Biochemist: The target is an SDR family oxidoreductase from Chitinophagaceae, possibly just one domain of it: MAVYGGSKTTPRYIVDVLSKEIGYRGVTVNSIIPFAVDHSGIFAEAGSYPELRKSLIDSCPMKRLAEVEDVANIADFFASDLSSFVNGQHLLVNGGATQ

The starting design is a 94-residue minibinder: ETIEFFVFRMEEEDADRVIEEVEALGAEIISKDRDIRRWVKKYEDSEIYIFIRYKDESSSSSFVRVNFAVRANEENFKKLLKIIFKIIASVFFN

In silico complex, binder last:
């Protein structure tokens, strides 16, 4: 449960409320909470923050940071017909890292 | 600082109304491609990014992707969620 405190699970009410209120229109709404994304933000420059980067990688079961494509692929999935009955979900895209 | 993505799958007609509200908010268009349009609404130290991805012309489906990406500190995050909620509510709760 330590992971929940780190991700700040404070009310994600937009997803919870909207999924219930507008689902009758066939609309879905979901959220994506990514792990640290390589080559972006503080990691945009090669070699930036090497100790933090290593610590995050070591803490991740998949032993890497997320890539932009990892997030983009899930967004595409949530917008596709393959996920038409997936509604109101909060998905951590984190390679099994709890933070 | 928090970043979170909110992904909607909605009818194109509803997405058009969302765009109207996004533009009324004062969001600035930052790209306009054939299938994708993107806006940003900037605040002091936070942003809402909005983008729409249309399906191609051969699709019979009228559902499109509307994404909101929020970058904000924890204090401002809730405020930006309320803005997104008001946009969506104005389209669907009339």
């Amino acid at each position: 449960m330590a992971v929940y405190g780190g991700s700040k699970t404070t009310p994600r009410y937009i997803v919870d409320v909207l999924s219930k209120e507008i689902g009758y229109r066939g609309v879905t709404v979901n959220s994506i909470i990514p792990f640290a994304v390589d080559h972006s933000g503080i990691f945009a420059e090669a070699g930036s923050y090497p100790e933090l980067r290593k610590s995050l990688i070591d803490s991740c079961p998949m032993k890497r940071l997320a890539e932009v494509e990892d997030v983009a692929n899930i967004a595409d999935f949530f917008a596709s017909d393959l996920s038409s009955f997936v509604n109101g979900q909060h998905l951590l895209v984190n390679g099994g890292a709890t933070q | 600082e928090t970043i979170e993505f909110f992904v909607f799958r909605m009818e194109e007609e509803d997405a058009d109304r969302v765009i109207e509200e996004v533009e009324a908010l004062g969001a600035e268009i930052i790209s306009k491609d054939r299938d994708i349009r993107r806006w940003v609404k900037k605040y002091e130290d936070s942003e809402i990014y909005i983008f729409i991805r249309y399906k191609d012309e051969s699709s019979s489906s009228s559902f499109v992707r509307v994404n909101f990406a929020v970058r904000a500190n924890e204090e401002n995050f809730k405020k930006l969620l309320k803005i997104i909620f008001k946009i969506i509510a104005s389209v669907f709760f009339n």

How does it sit?

Structural biologist: All structures and outcomes here are computed predictions, with nothing measured at the bench. The binder's first strand pairs with a target strand, with Phe5, Val7 and Arg9 making backbone hydrogen bonds to target Ile32, Asn30 and Thr28. Its second helix lies against the target helix carrying Ile14, Val17, Leu18 and Ile22. Salt bridges reach target Arg25, Asp76 and Asp81. Each new design makes swaps in the working design, the best binder so far, and is compared with it.

Biochemist: What about glutamate in place of Asp14 and valine in place of Lys55?

Structural biologist: Asp14, in the first helix, forms a salt bridge with target Arg25, while Lys55 is in a loop with no lasting contact. The pair is predicted to be deleterious. No reliable pose emerges, so I cannot say which swap is responsible.

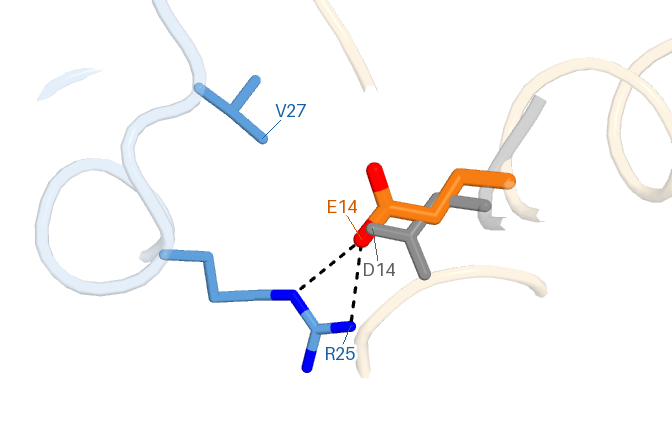
Glutamate in place of Asp14 near target Arg25 and Val27, with the old side chain gray, the new one orange and target residues blue. Only one of the repeated predictions is pictured each time, with dashes for its possible hydrogen bonds; some don't hold up in repeat predictions, and the text doesn't count them.

Biochemist: And aspartate in place of Glu4, leucine in place of Phe63 and asparagine in place of Ile84?

Structural biologist: Glu4 hydrogen-bonds to target Ser31 and rests on Ile33. Phe63, in the fifth strand, meets target Gly26, and Ile84, in the second helix, meets target Ile14. This design is computed to be strongly unfavorable, and its placement is uncertain. A polar asparagine may suit that hydrophobic spot poorly, though any of the swaps could contribute.

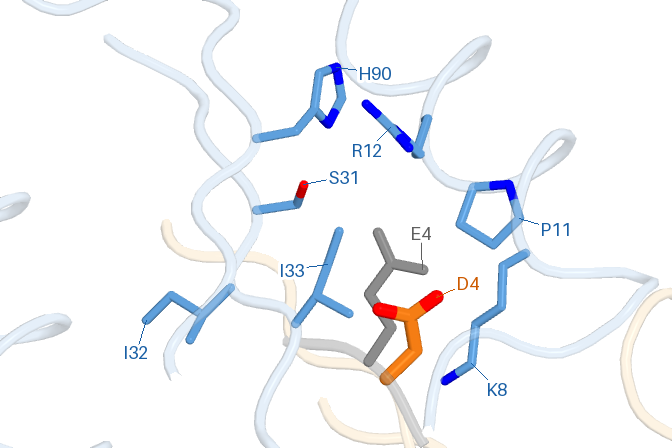
Aspartate in place of Glu4, with target Ser31, Ile32 and Ile33.

Biochemist: Suppose we have leucine in place of Phe6, lysine in place of Glu20 and arginine in place of Val40.

Structural biologist: Only Phe6 touches the target, at Ile14, Val15 and Ser31. The set is predicted to be neutral, so the starting design stays. Leucine just grazes target Val15, Asn30 and Ser31, and the other two make no contact. The ring appears dispensable in this combination.

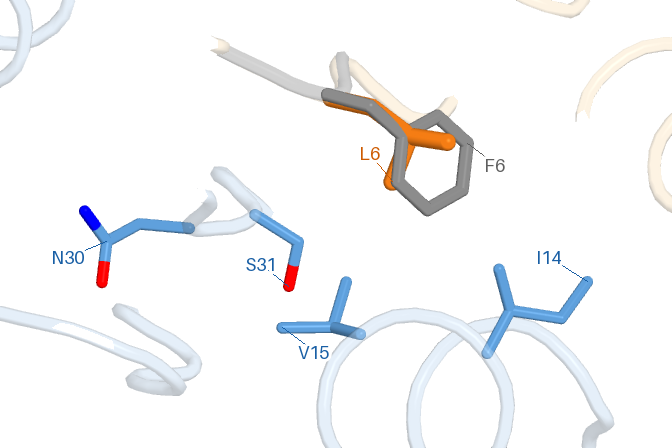
Leucine in place of Phe6, with target Ile14, Val15, Asn30 and Ser31.

Biochemist: What does leucine in place of Phe93 do?

Structural biologist: Phe93 lies at the end of the second helix, against target Glu21 and Ile22. The swap is predicted to be beneficial, and this becomes the working design. Leucine keeps both contacts, and binder Phe8 now reaches target Ile22. The smaller side chain may let its neighbors settle closer.

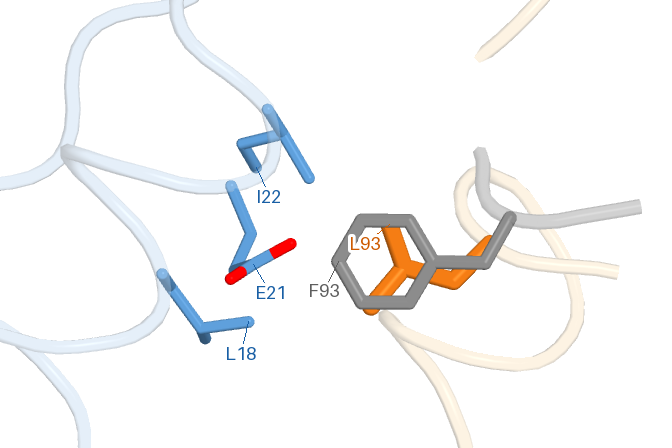
Leucine in place of Phe93, with target Leu18, Glu21 and Ile22.

Biochemist: How about leucine in place of Val7 and arginine in place of Glu74?

Structural biologist: Val7 sits in the paired strand against target Ala75 and Phe78, and Glu74, in the second helix, brushes target Lys8. Together they are computed to be strongly unfavorable. Leucine adds target Ile32 and arginine touches nothing, while binder Glu4 loses Ser31 and Phe6 loses Ile14. Extra bulk may displace the strand, but the charge reversal could also matter.

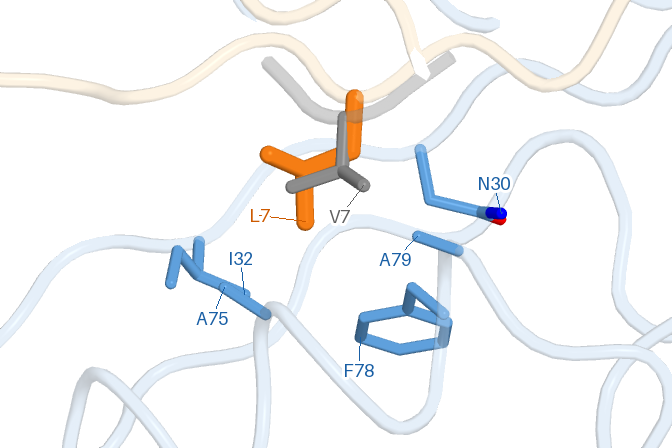
Leucine in place of Val7, with target Ile32, Ala75 and Phe78.

Biochemist: And leucine in place of Phe92?

Structural biologist: That ring, in the second helix, spans target Ile22 and Val27. Here the swap is predicted to be strongly deleterious. Leucine keeps Ile22 and makes a backbone hydrogen bond to target Arg25, but loses Val27. The position probably needs the ring's reach to join the target's helix and adjoining loop.

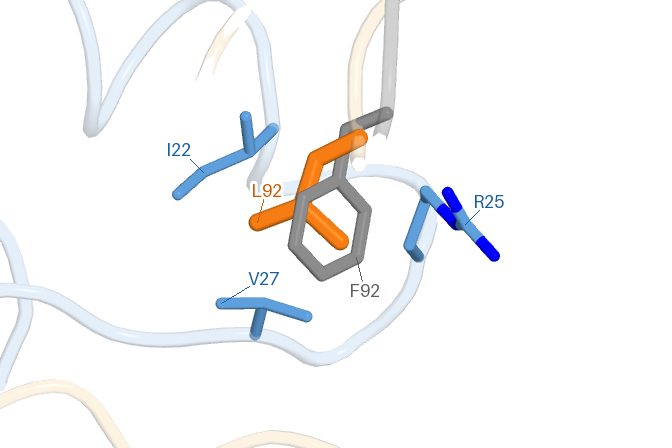
Leucine in place of Phe92, with target Ile22, Arg25 and Val27.

Biochemist: Consider glutamine in place of Phe5, glutamate in place of Met10 and arginine in place of Asn67.

Structural biologist: Phe5 covers target Ile32, Pro34 and Val71, Met10 rests on target Val27, and Asn67, in the fifth strand, skims target Ala75. The combination is computed to be highly unfavorable, with no dependable pose. Putting polar groups on two hydrophobic patches is a plausible cause.

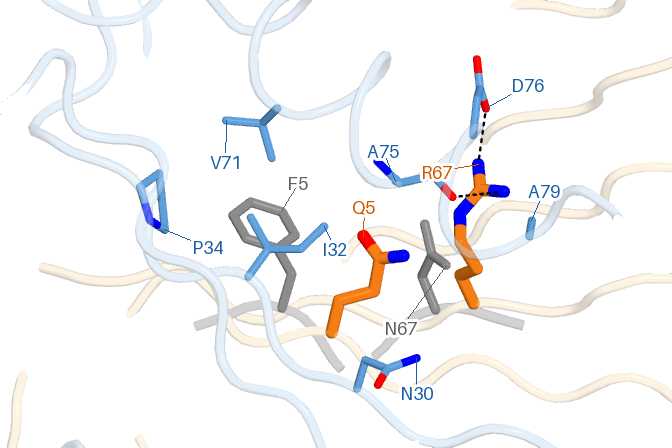
Glutamine in place of Phe5 and arginine in place of Asn67, with target Ile32, Pro34, Val71 and Ala75.

Biochemist: What about tyrosine in place of Phe5 and glutamate in place of Lys82?

Structural biologist: Phe5 has that same patch, and Lys82, in the second helix, lightly touches target Tyr13. The pair is predicted to be beneficial, and both enter the working design. Tyrosine preserves the ring's packing and the backbone bond, while glutamate has no stable partner. The contacts do not explain the gain.

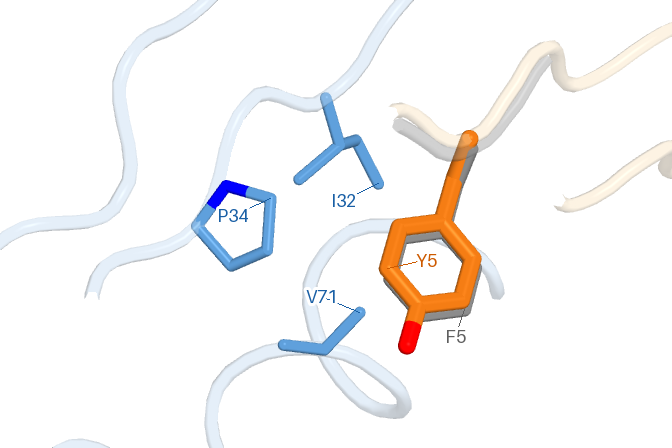
Tyrosine in place of Phe5, with target Ile32, Pro34 and Val71.

Biochemist: Now leucine in place of Phe6, valine in place of Asp14 and lysine in place of Leu81?

Structural biologist: Phe6 lies on target Ile14, Val15 and Ser31, Asp14 pairs with target Arg25, and Leu81, in the second helix, meets target Ile14. This design is computed to be unfavorable. Leucine holds only Val15, valine hardly reaches Arg25, and lysine stays against Ile14. Thinner packing and a charge beside a hydrophobic residue may add up.

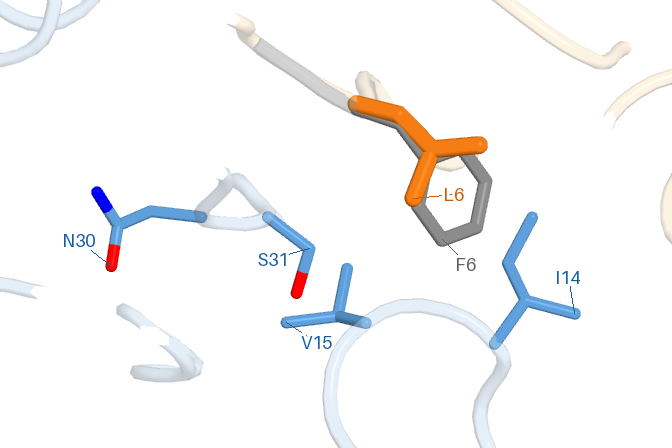
Leucine in place of Phe6, with target Ile14, Val15, Asn30 and Ser31.

Biochemist: And tyrosine in place of Asp14 with threonine in place of Glu57?

Structural biologist: Asp14 has its salt bridge, and Glu57 is in a loop without a target partner. These are predicted to be neutral and are not kept. Tyrosine lies against target Arg25 and hydrogen-bonds to it, perhaps making up for the lost charge pair. Threonine makes no contact.

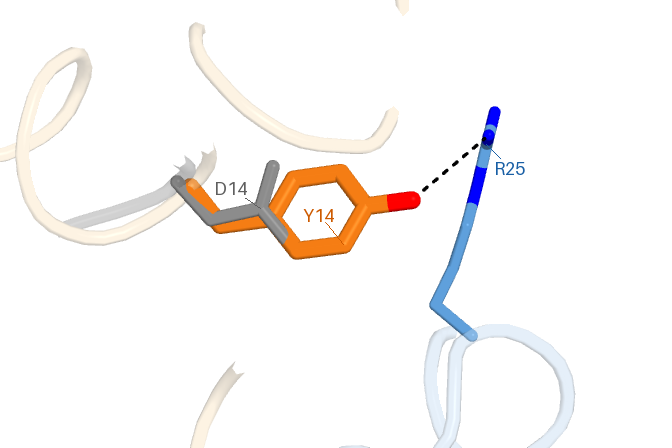
Tyrosine in place of Asp14, with target Arg25.

Biochemist: What happens with proline in place of Phe77 and serine in place of Glu82?

Structural biologist: Both are in the second helix, where Phe77 leans on target Arg12 and Glu82 is free. The result is computed to be very unfavorable. Neither new residue engages the target, and binder Glu4 loses its bonds to Arg12 and Ser31. Proline removes the ring and may also distort the helix.

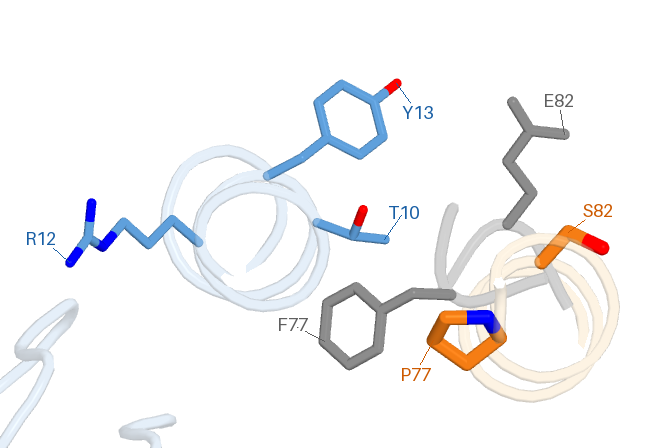
Proline in place of Phe77 and serine in place of Glu82, with target Thr10, Arg12 and Tyr13.

Biochemist: Take proline in place of Glu11, glutamate in place of Lys78 and tryptophan in place of Phe85.

Structural biologist: Glu11, ending the first strand, and Lys78, in the second helix, have no consistent contacts. Phe85 sits on target Ile14, Val17 and Leu18. The trio is predicted to be beneficial and is carried forward. Tryptophan covers the same patch, glutamate hydrogen-bonds to the backbone of target Thr9, and proline grazes target Arg25 and Val27. Binder Glu13 also gains a salt bridge to Arg25. The broader ring may fill the patch better, but no swap can be credited alone.

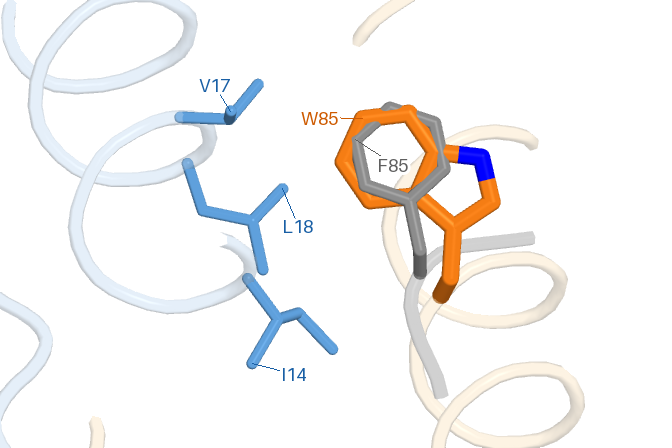
Tryptophan in place of Phe85, with target Ile14, Val17 and Leu18.

Biochemist: And lysine in place of Ser58?

Structural biologist: Ser58 is a loop residue with no regular target contact. The swap is computed to be neutral and is left out. Lysine only brushes target Asp81, probably too loosely to matter.

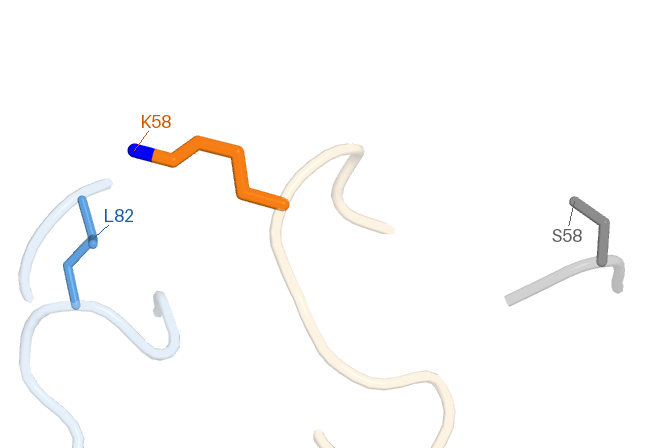
Lysine in place of Ser58 near target Leu82, with the old binder laid onto the new pose.

Biochemist: How about tyrosine in place of Arg65, alanine in place of Leu81 and arginine in place of Glu82?

Structural biologist: Arg65, in the fifth strand, lies over target Ala75 and Ala79 and forms a salt bridge with Asp76. Leu81 meets target Ile14, and Glu82 skims target Ser7. This set is predicted to be deleterious. Tyrosine shifts toward target Ser80 and hydrogen-bonds to Asp81, alanine scarcely reaches Ile14, and arginine has no partner. The new bonds may not repay the lost salt bridge and packing.

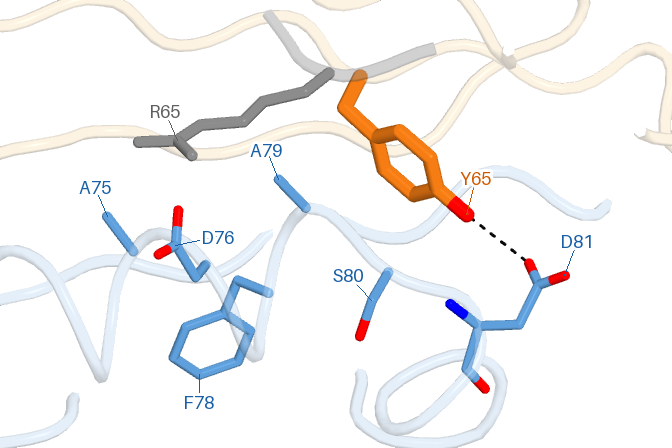
Tyrosine in place of Arg65, with target Ala75, Asp76, Ala79, Ser80 and Asp81.

Biochemist: What of glutamine in place of Glu4?

Structural biologist: Glu4 hydrogen-bonds to target Ser31 and lies against Ile33. The swap is computed to be unfavorable. Glutamine rests on target Pro11 and Ile33 but loses Ser31. As the two side chains are similar in size, the carboxylate probably matters as a hydrogen-bond acceptor.

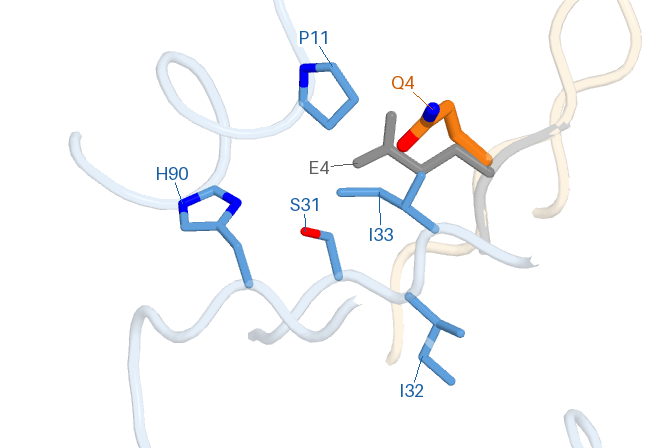
Glutamine in place of Glu4, with target Pro11, Ser31 and Ile33.

Biochemist: And tyrosine in place of Asp14 with lysine in place of Ser62?

Structural biologist: Asp14 still pairs with target Arg25, and Ser62, in a loop, has no partner. This design is predicted to be beneficial, and both swaps are kept. Tyrosine only grazes Arg25 and lysine makes no steady contact, but binder Arg9 gains target Ser80 and Ser84, and Pro11 meets target Gly26. A small shift in the pose may be responsible. The same tyrosine appeared in a neutral design, so context seems to matter.

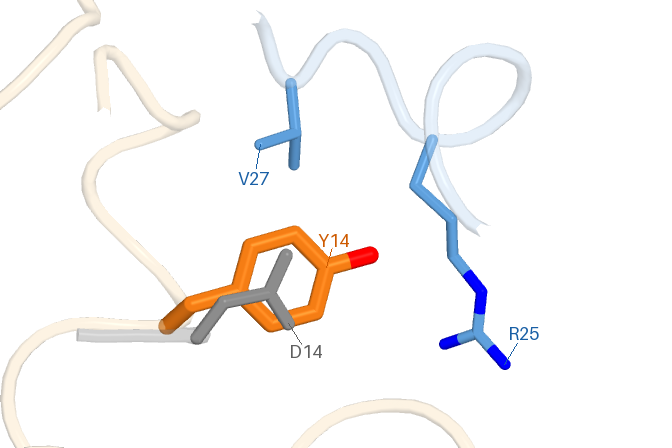
Tyrosine in place of Asp14, with target Arg25 and Val27.

Biochemist: What about glutamine in place of Ile3, arginine in place of Tyr43 and isoleucine in place of Ser61?

Structural biologist: Ile3, in the first strand, rests on target Pro34. Tyr43, in the third, makes no contact, and Ser61, in a loop, brushes target Asp81. The swaps are predicted to be neutral and are not adopted. Glutamine keeps Pro34 and the others touch nothing, suggesting tolerant positions.

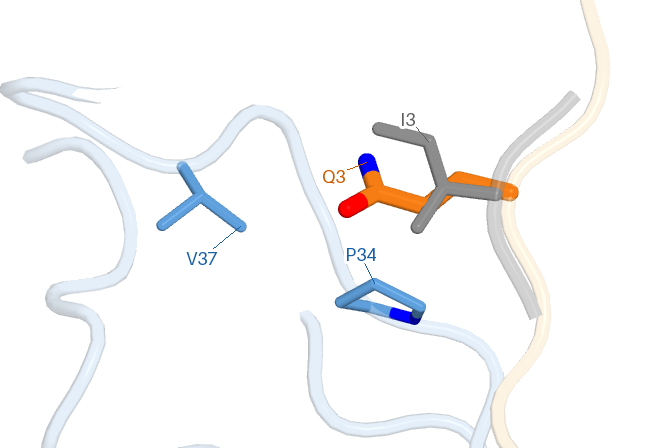
Glutamine in place of Ile3, with target Pro34 and Val37.

Biochemist: Which design is best overall?

Structural biologist: The working design, which has gained Tyr5, Pro11, Tyr14, Lys62, Glu78, Glu82, Trp85 and Leu93. Its predicted binding is far better than the start's, with a confidently modelled interface: ETIEYFVFRMPEEYADRVIEEVEALGAEIISKDRDIRRWVKKYEDSEIYIFIRYKDESSSSKFVRVNFAVRANEENFEKLLEIIWKIIASVFLN

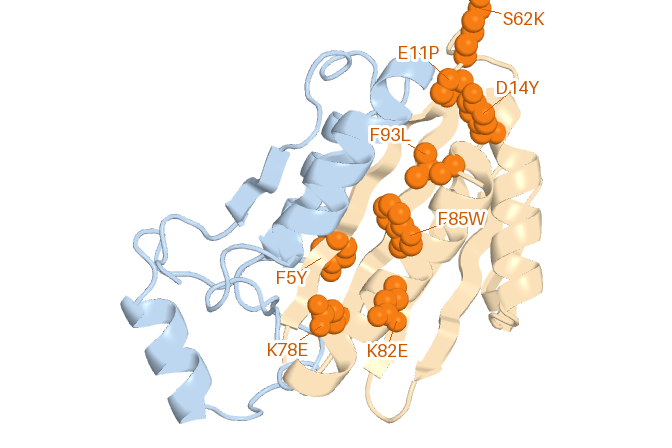
The final complex, with the target pale blue, the binder pale orange and side chains that differ from the start as orange spheres.

Biochemist: So what does this target want from a binder?

Structural biologist: The predictions favor a strand paired with target Thr28 to Ile32. Along it, they favor glutamate at binder position 4 for target Ser31, an aromatic ring at 5 over Pro34 and Val71, and probably a compact valine at 7. The best design also keeps Arg9 and Arg65 opposite target Asp81 and Asp76.

Beside the strand, they favor a hydrophobic helix face, with Ile84, Trp85 and Ile88 covering target Ile14, Val17 and Leu18, Phe92 spanning target Ile22 and Val27, and leucine at 93.

The clearest things to avoid are leucine at 92 and glutamine at 4, each predicted to be deleterious alone. Polar side chains on the hydrophobic patches, extra bulk at 7 and proline at 77 also look unfavorable, though that evidence comes only from combined swaps.